The starting design is a nanobody that sits against a DUF4280 domain-containing protein from Clostridium, using its framework as well as all three CDR loops.

Target: MAKIYVVRGAKIRCSLGSMDSRIMIPVSHGVYAAEKPVLNINDYKEGQNITHFGICKKTGEPCSPKITGPWDGGQENDFIENVPALRDNCTTNCSCGGEISIVHHDQTPG

Starting nanobody: QVQLQESGGGLVQAGGSLRLSCAASGNTSNIYKWGWYRQAPGKEREFVASINKDGRLNYADSVKGRFTISRDNAKNTVYLQMNSLKPEDTAVYYCAVRAYSYDDSYYSPRYWGQGTQVTVSS

Predicted structure:
């Protein structure tokens, strides 16, 4: 299975959101793939890495960006700033109950 | 690789309590996260609670203060204690786990149970 690292601008989705978003990273960790900064599992901060997914299907209000913690998954043998690099299999949760995942148009099946 | 079996669901009056169990079997040594999710008819599956191997707990806002997740590592079982139940808690409850891969891919698959029905009547 090909390794798919997550870089700045990758599409992300909340299962309770009305629209997709793009993961951000204001200051690179200094690791790049295809000239874009690679993210790690600690890049889950509201307003820095993860913003809004439109309207929350649970509340009917704009999605609250309250993330429950670091991404789960990641590349356990590739560390960026002492934690695993962010992978296409990574997920985290919004406190509203939504699941946030990495969206890929060209997925590599196992 | 990992099989999950939920139990403990049923019919209960609003204000009541239930305790769900999720027993894991198979290759359980690589599990690092246990979670509970729920899905009501016609709605998206939603996160309820999780516990990591290191003990870190997370709860959705809708259940915080009413539900408690816990583990019995010796029995490979995770529990969800559900107190002060409301009709809005009516759903099929699913156990899920995430495990490290035991091969060089380091791909961390997620395994799901078949679900247990919880119905809260007013």
């Amino acid at each position: 299975m090909a390794k798919i690292y997550v870089v700045r601008g990758a599409k992300i989705r909340c299962s309770l959101g009305s629209m997709d978003s793009r993961i951000m990273i204001p200051v690179s960790h200094g690791v790049y793939a295809a000239e874009k900064p690679v993210l790690n599992i600690n890049d889950y901060k509201e307003g820095q890495n993860i913003t809004h997914f439109g309207i929350c299907k649970k509340t009917g209000e704009p999605c609250s960006p309250k993330i429950t913690g670091p991404w789960d998954g990641g590349q356990e043998n590739d560390f960026i700033e002492n934690v695993p690099a962010l992978r296409d299999n990574c997920t985290t949760n919004c406190s509203c109950g939504g699941e946030i995942s990495i969206v890929h148009h060209d997925q590599t099946p196992g | 690789q990992v099989q999950l079996q939920e139990s403990g669901g049923g019919l209960v009056q609003a204000g009541g309590s239930l305790r769900l169990s999720c027993a894991a079997s198979g290759n359980t040594s690589n599990i690092y996260k246990w979670g509970w999710y729920r899905q009501a008819p016609g709605k998206e599956r939603e996160f309820v609670a999780s516990i990591n191997k290191d003990g870190r707990l997370n709860y959705a806002d809708s259940v915080k203060g009413r539900f408690t997740i816990s583990r019995d590592n010796a029995k490979n079982t995770v529990y969800l204690q559900m107190n002060s139940l409301k009709p809005e808690d009516t759903a099929v409850y699913y156990c899920a786990v995430r495990a490290y891969s035991y091969d060089d891919s380091y791909y961390s698959p997620r395994y799901w149970g078949q679900g247990t029905q919880v119905t809260v009547s007013s």

Numbering runs sequentially along each chain rather than following an antibody scheme. In the binder's framework, E44 and E46 form salt bridges with target K57 and K58, F47 pairs backbone to backbone with target G97, and D61 hydrogen bonds to target S95. CDR1 meets target D72 and G73, CDR2 lies over target T68 and P70, and CDR3 stretches from target E76 and N77 to N89, T91 and E99. All structures and outcomes here are computed predictions, and none has been tested in the laboratory.

Mutations always refer to the binder. Each variant is built from the running best and compared with it.

## Variant 1

What does N58W+Y106F do to the starting design?

Prediction: It ranks far worse, and the model cannot place it reliably. CDR2's N58 originally rests against target T68, and CDR3's Y106 against target N77. Tryptophan adds considerable bulk and phenylalanine drops a hydroxyl, but their effects cannot be separated.

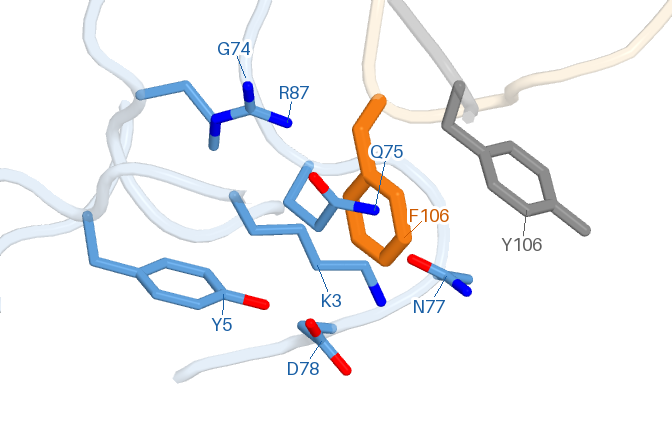
Y106F laid onto the earlier pose near target Q75, N77 and R87, with the old side chain gray, the new one orange and target residues blue. These views use one predicted model apiece and draw its polar contacts as dashes; the text follows the consensus of the predictions, so the two can differ.

## Variant 2

How does S108Q, in CDR3, fare?

Prediction: It ranks worse. Serine and glutamine both merely graze target G73 and N89, so the longer side chain gains nothing, and the contacts leave the drop unexplained.

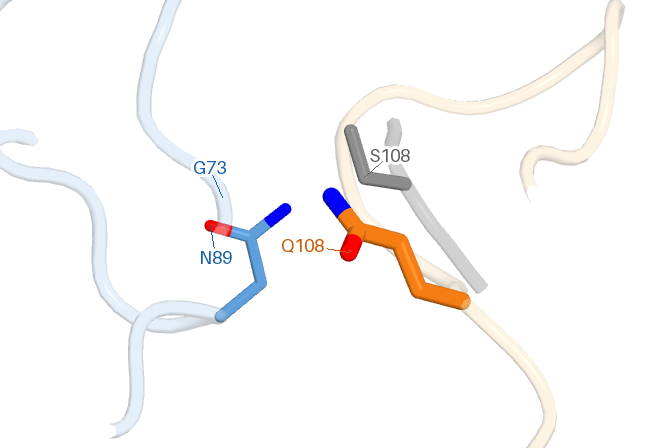
S108Q beside target G73 and N89.

## Variant 3

What follows from R98K+Y106S, both in CDR3?

Prediction: The pair ranks worse. Like arginine, K98 hydrogen bonds to target T91 and the N89 backbone, and it also reaches the target's D72 backbone. S106 gives up the ring's contact with target N77 and only skims Q75 and R87 to N89. Either mutation could be responsible.

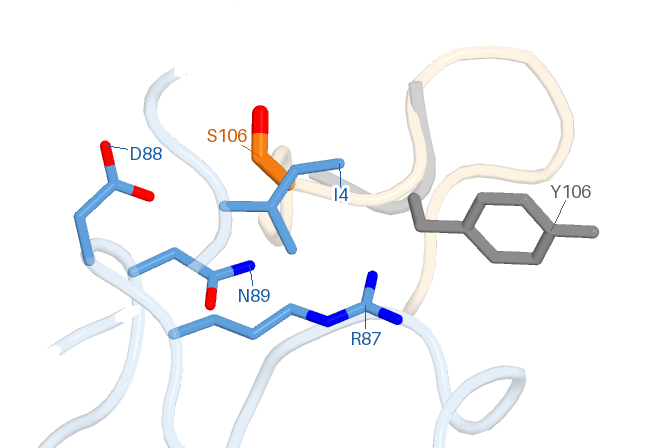
Y106S near target R87, D88 and N89, with the old binder laid onto the new pose.

## Variant 4

What happens with S105G+Y106G in CDR3?

Prediction: The ranking is about the same, and the starting design stays. Binder position 106 loses its packing against target N77, while position 105 goes from brushing target Q75 and R87 to a backbone hydrogen bond with Q75. The tyrosine appears dispensable here, perhaps because the new bond compensates.

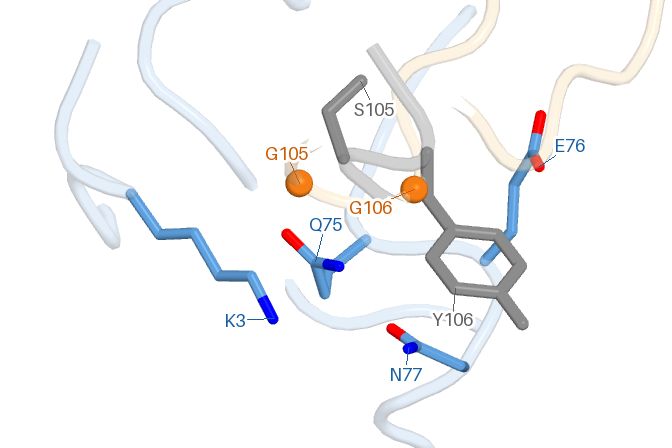
S105G and Y106G near target Q75, E76 and N77.

## Variant 5

How does D104P+R110G, also in CDR3, compare?

Prediction: It ranks better and becomes the running best. D104 has no lasting contact, whereas P104 hydrogen bonds through its backbone to target R87, and binder Y107 now lies against target D88. G110 forfeits arginine's salt bridge with target E99. Proline restricts the backbone and may steady the loop, though this pair does not isolate its effect.

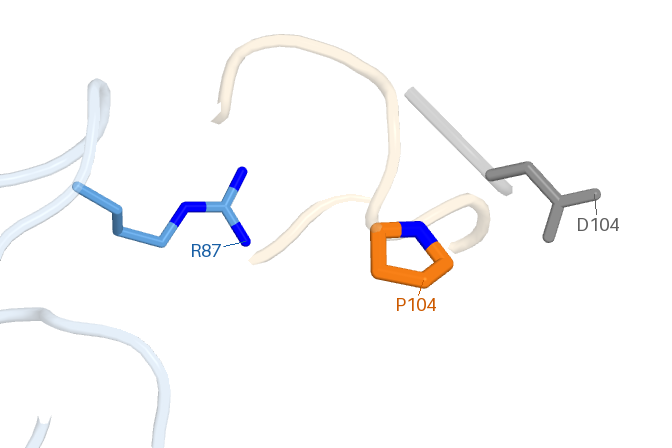
D104P beside target R87, with the old binder laid onto the new pose.

## Variant 6

What comes of K33N in CDR1 with two CDR3 mutations, K33N+P104D+S105Y?

Prediction: This ranks far worse, with no dependable placement. In the running best, K33 forms salt bridges with target D72 and E99 and hydrogen bonds to target T91 and N93. The variant removes that positive charge, undoes the proline next to target R87 and enlarges S105, which skims target A2 and I4.

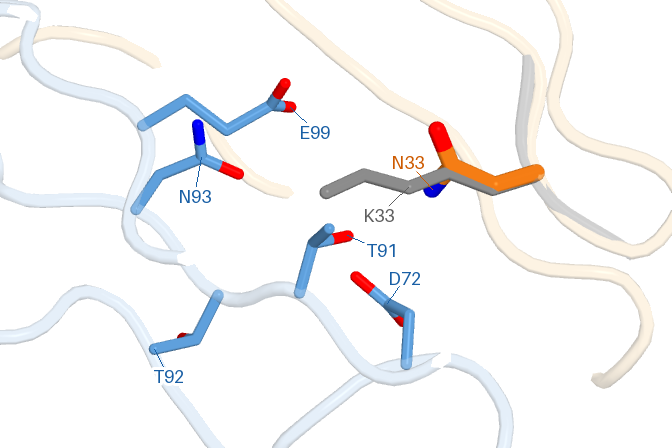
K33N laid onto the earlier pose among target D72, T91, N93 and E99.

## Variant 7

And K33N alone?

Prediction: It too ranks far worse and cannot be placed with confidence, so this mutation is enough to cause such a drop. Short, neutral asparagine probably cannot replace lysine between the target's acidic D72 and E99.

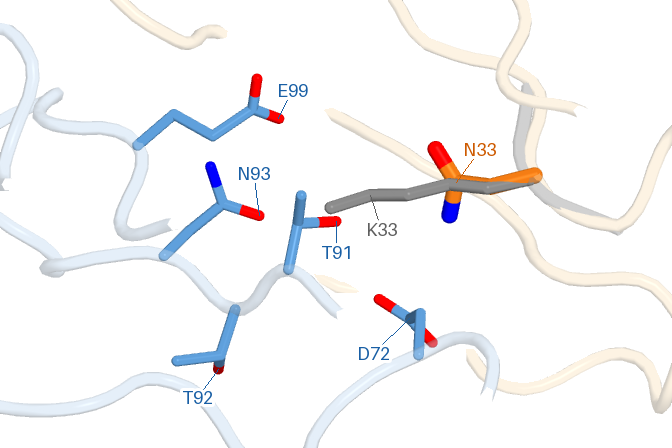
K33N alone, overlaid on the earlier pose near target D72 and E99.

## Variant 8

What about K33Y?

Prediction: Again the design ranks far worse, and its position is uncertain. Tyrosine has reach and can hydrogen bond, but offers target D72 and E99 no positive charge. Together with K33N, this suggests that the site favors lysine's charge.

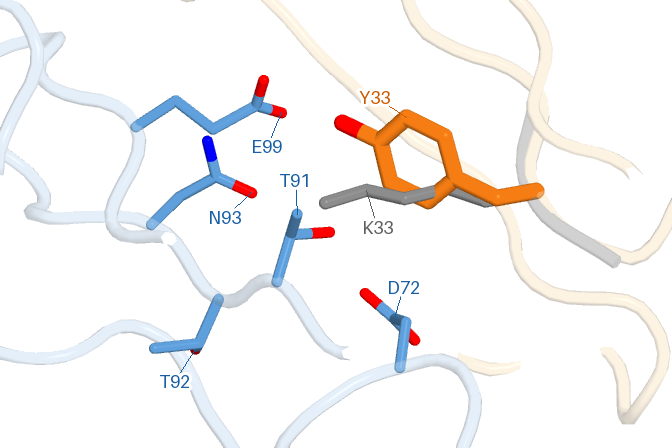
K33Y laid onto the earlier pose near target D72, T91, N93 and E99.

## Variant 9

Where does N58T+R98I+Y100S, spanning CDR2 and CDR3, land?

Prediction: It ranks far worse, without a trustworthy pose. In the running best, N58 touches target T68, R98 leans on target T91 and pairs with E99, and Y100 packs and hydrogen bonds with target E76. Isoleucine removes a charge, serine a ring, and threonine adds branching; any of these might contribute.

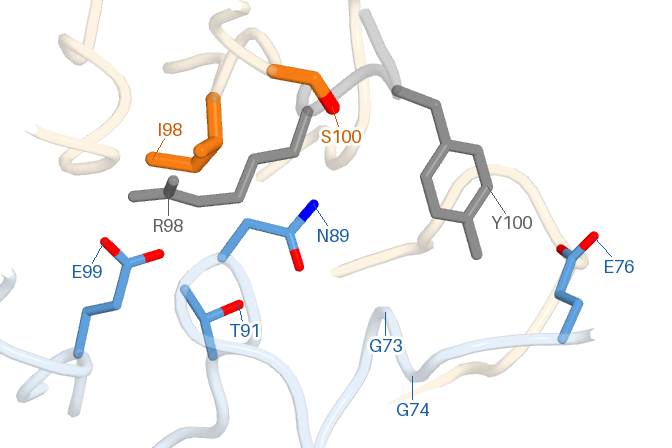
R98I and Y100S near target E76, N89, T91 and E99.

## Variant 10

How does S50F+N58S+Y107E, in the same two loops, perform?

Prediction: The combination ranks far worse. F50 presses against target N93, which serine only brushes, and S58 keeps the contact with target T68. E107 loses tyrosine's contact with target D88, possibly through charge repulsion. Binder E44 gains a salt bridge with target K57, but binder K33, Y37 and R56 lose interactions with target T91, E99 and P70, respectively.

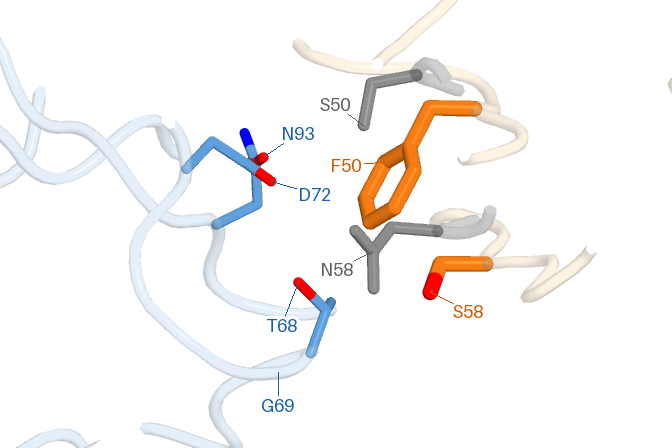
S50F and N58S near target T68, D72 and N93.

## Variant 11

What is the effect of Y100W+Y107L in CDR3?

Prediction: It ranks worse. W100 covers target G74 and E76 but loses tyrosine's hydrogen bond to E76, while L107 still rests against target D88. The missing bond is a plausible cause, although leucine may also matter.

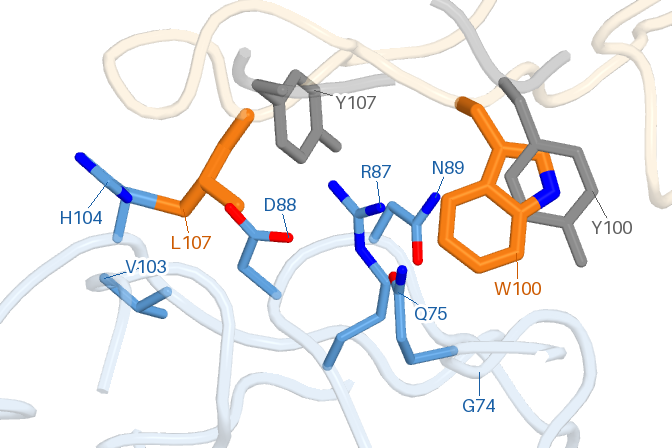
Y100W and Y107L near target G74, Q75, D88 and N89.

## Variant 12

What does N58S+S105Y+S108N bring to CDR2 and CDR3?

Prediction: It ranks better, and all three mutations carry forward. Contact with target T68 becomes lighter with S58. Y105 and N108 hold no consistent contacts, whereas the serines they replace graze target A2 and I4, and R87 and N89, respectively. These contacts do not explain the gain.

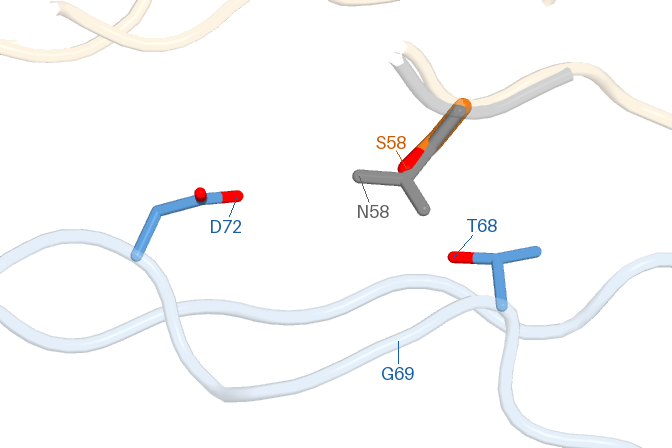
N58S beside target T68, G69 and D72.

## Variant 13

How does Y32T+Y59F, in CDR1 and CDR2, turn out?

Prediction: It ranks far worse. Y32 lies across target D72, G73 and N89 and hydrogen bonds to the N89 backbone, while T32 only just reaches G73. Binder Y100 also loses its packing against target G73. Position 59 brushes target T68 either way, making the lost ring at 32 the likelier cause.

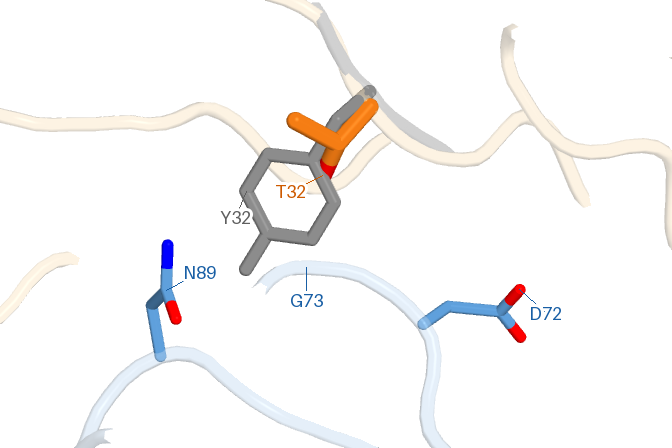
Y32T beside target D72, G73 and N89.

## Variant 14

What happens with S58L in CDR2 and Y105F in CDR3, S58L+Y105F?

Prediction: The variant ranks far worse and finds no reliable pose. S58 sits lightly against target T68, and Y105 has no regular partner. Leucine may crowd that spot, as tryptophan may have done, but neither is tested alone.

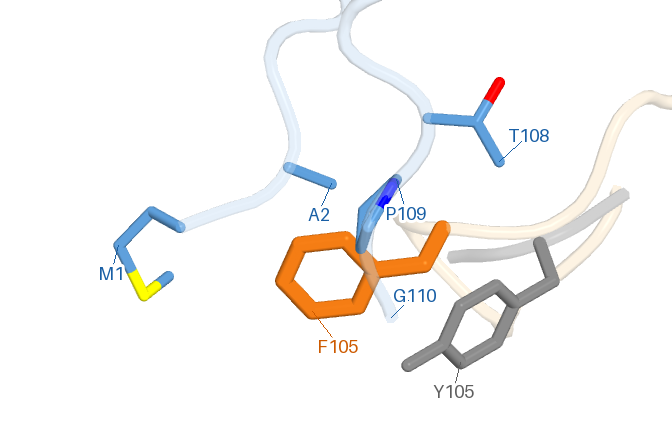
Y105F laid onto the earlier pose near target M1, A2 and P109.

## Variant 15

How does Y32K+P104V, in CDR1 and CDR3, compare?

Prediction: It ranks far worse. K32 abandons tyrosine's contacts with target D72, G73 and N89 for a faint one with E76, and binder K33 loses its salt bridge to target E99. V104 meets target I4, where proline now only skims A2. The result again points toward Y32, though losing proline may contribute.

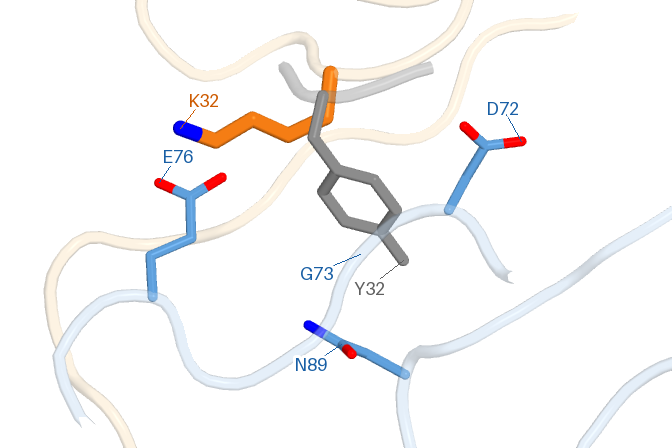
Y32K near target D72, G73, E76 and N89.

## Variant 16

What does Y102S+N108S do in CDR3?

Prediction: The ranking is essentially unchanged, and the running best stays. Neither position has a persistent target contact before or after, which fits their tolerance of serine.

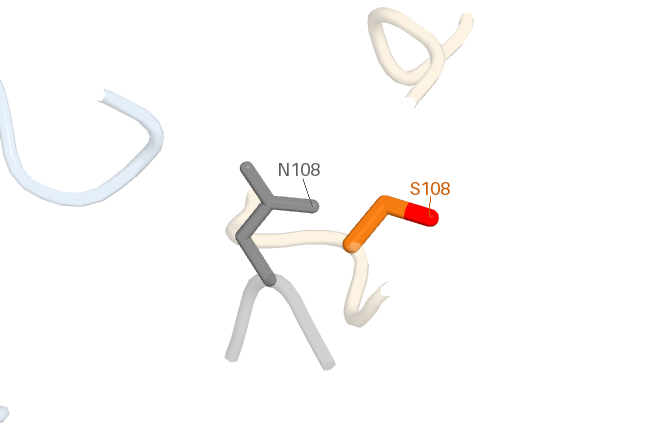
N108S, with the old binder laid onto the new pose and no target residue close enough to draw.

## Variant 17

What about G110R, returning this CDR3 position to its starting residue?

Prediction: It ranks better and is kept. Unlike glycine, R110 forms a salt bridge with target E99. Binder R98 gains a hydrogen bond to the target's N89 backbone, the P104 backbone bonds to target Q75, and Y105 settles against target A2. Binder Y32 lets go of target N89, and K33 of target T91. The restored charge pair likely helps, which suggests that the earlier D104P+R110G gain came from proline.

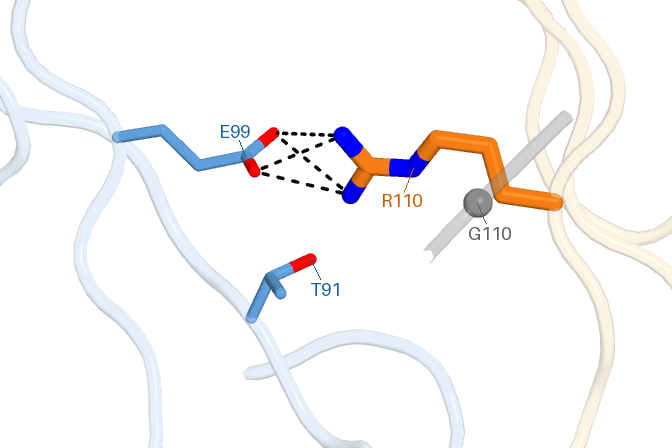
G110R beside target T91 and E99.

## The overall best

Variant 17 is the best design, differing from the start by N58S+D104P+S105Y+S108N. It ranks far better than the start, and its interface is modelled with confidence. Binder Y105 now lies against target A2 and I4, and N108 hydrogen bonds to target N89.

Final nanobody: QVQLQESGGGLVQAGGSLRLSCAASGNTSNIYKWGWYRQAPGKEREFVASINKDGRLSYADSVKGRFTISRDNAKNTVYLQMNSLKPEDTAVYYCAVRAYSYDPYYYNPRYWGQGTQVTVSS

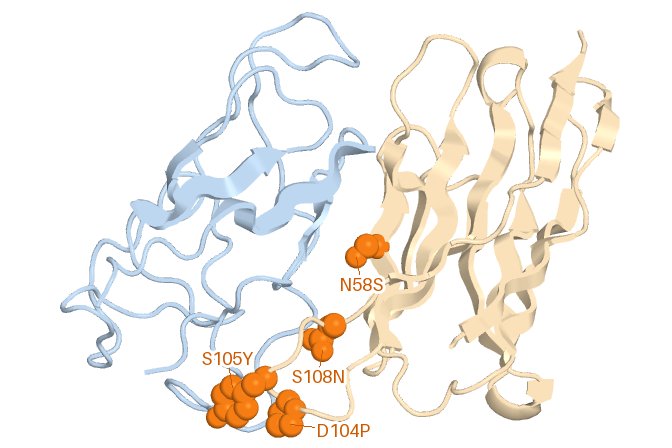
The final complex, with the target pale blue, the binder pale orange and side chains that differ from the start as orange spheres.

## What the predictions favor

The clearest preference is for positive charge facing the target's acidic residues: binder K33 at D72, and binder R110 at E99. Single mutations support both.

Evidence from combined mutations favors binder Y32 over target D72 and G73, R98 at the target's N89 backbone, Y100 hydrogen bonding to target E76, and Y107 against target D88 and N89. It also favors proline at 104, whose backbone meets target Q75 and R87, and a small polar residue at 58, near target T68. The framework contacts of binder E44, E46, F47 and D61 with target K57, K58, G97 and S95 persist, but these positions are never varied.

The predictions argue against neutral replacements for binder K33 and against glutamine at 108. More tentatively, they disfavor removing the ring at 32, bulky hydrophobic residues at 58, and an acidic residue at 107 facing target D88.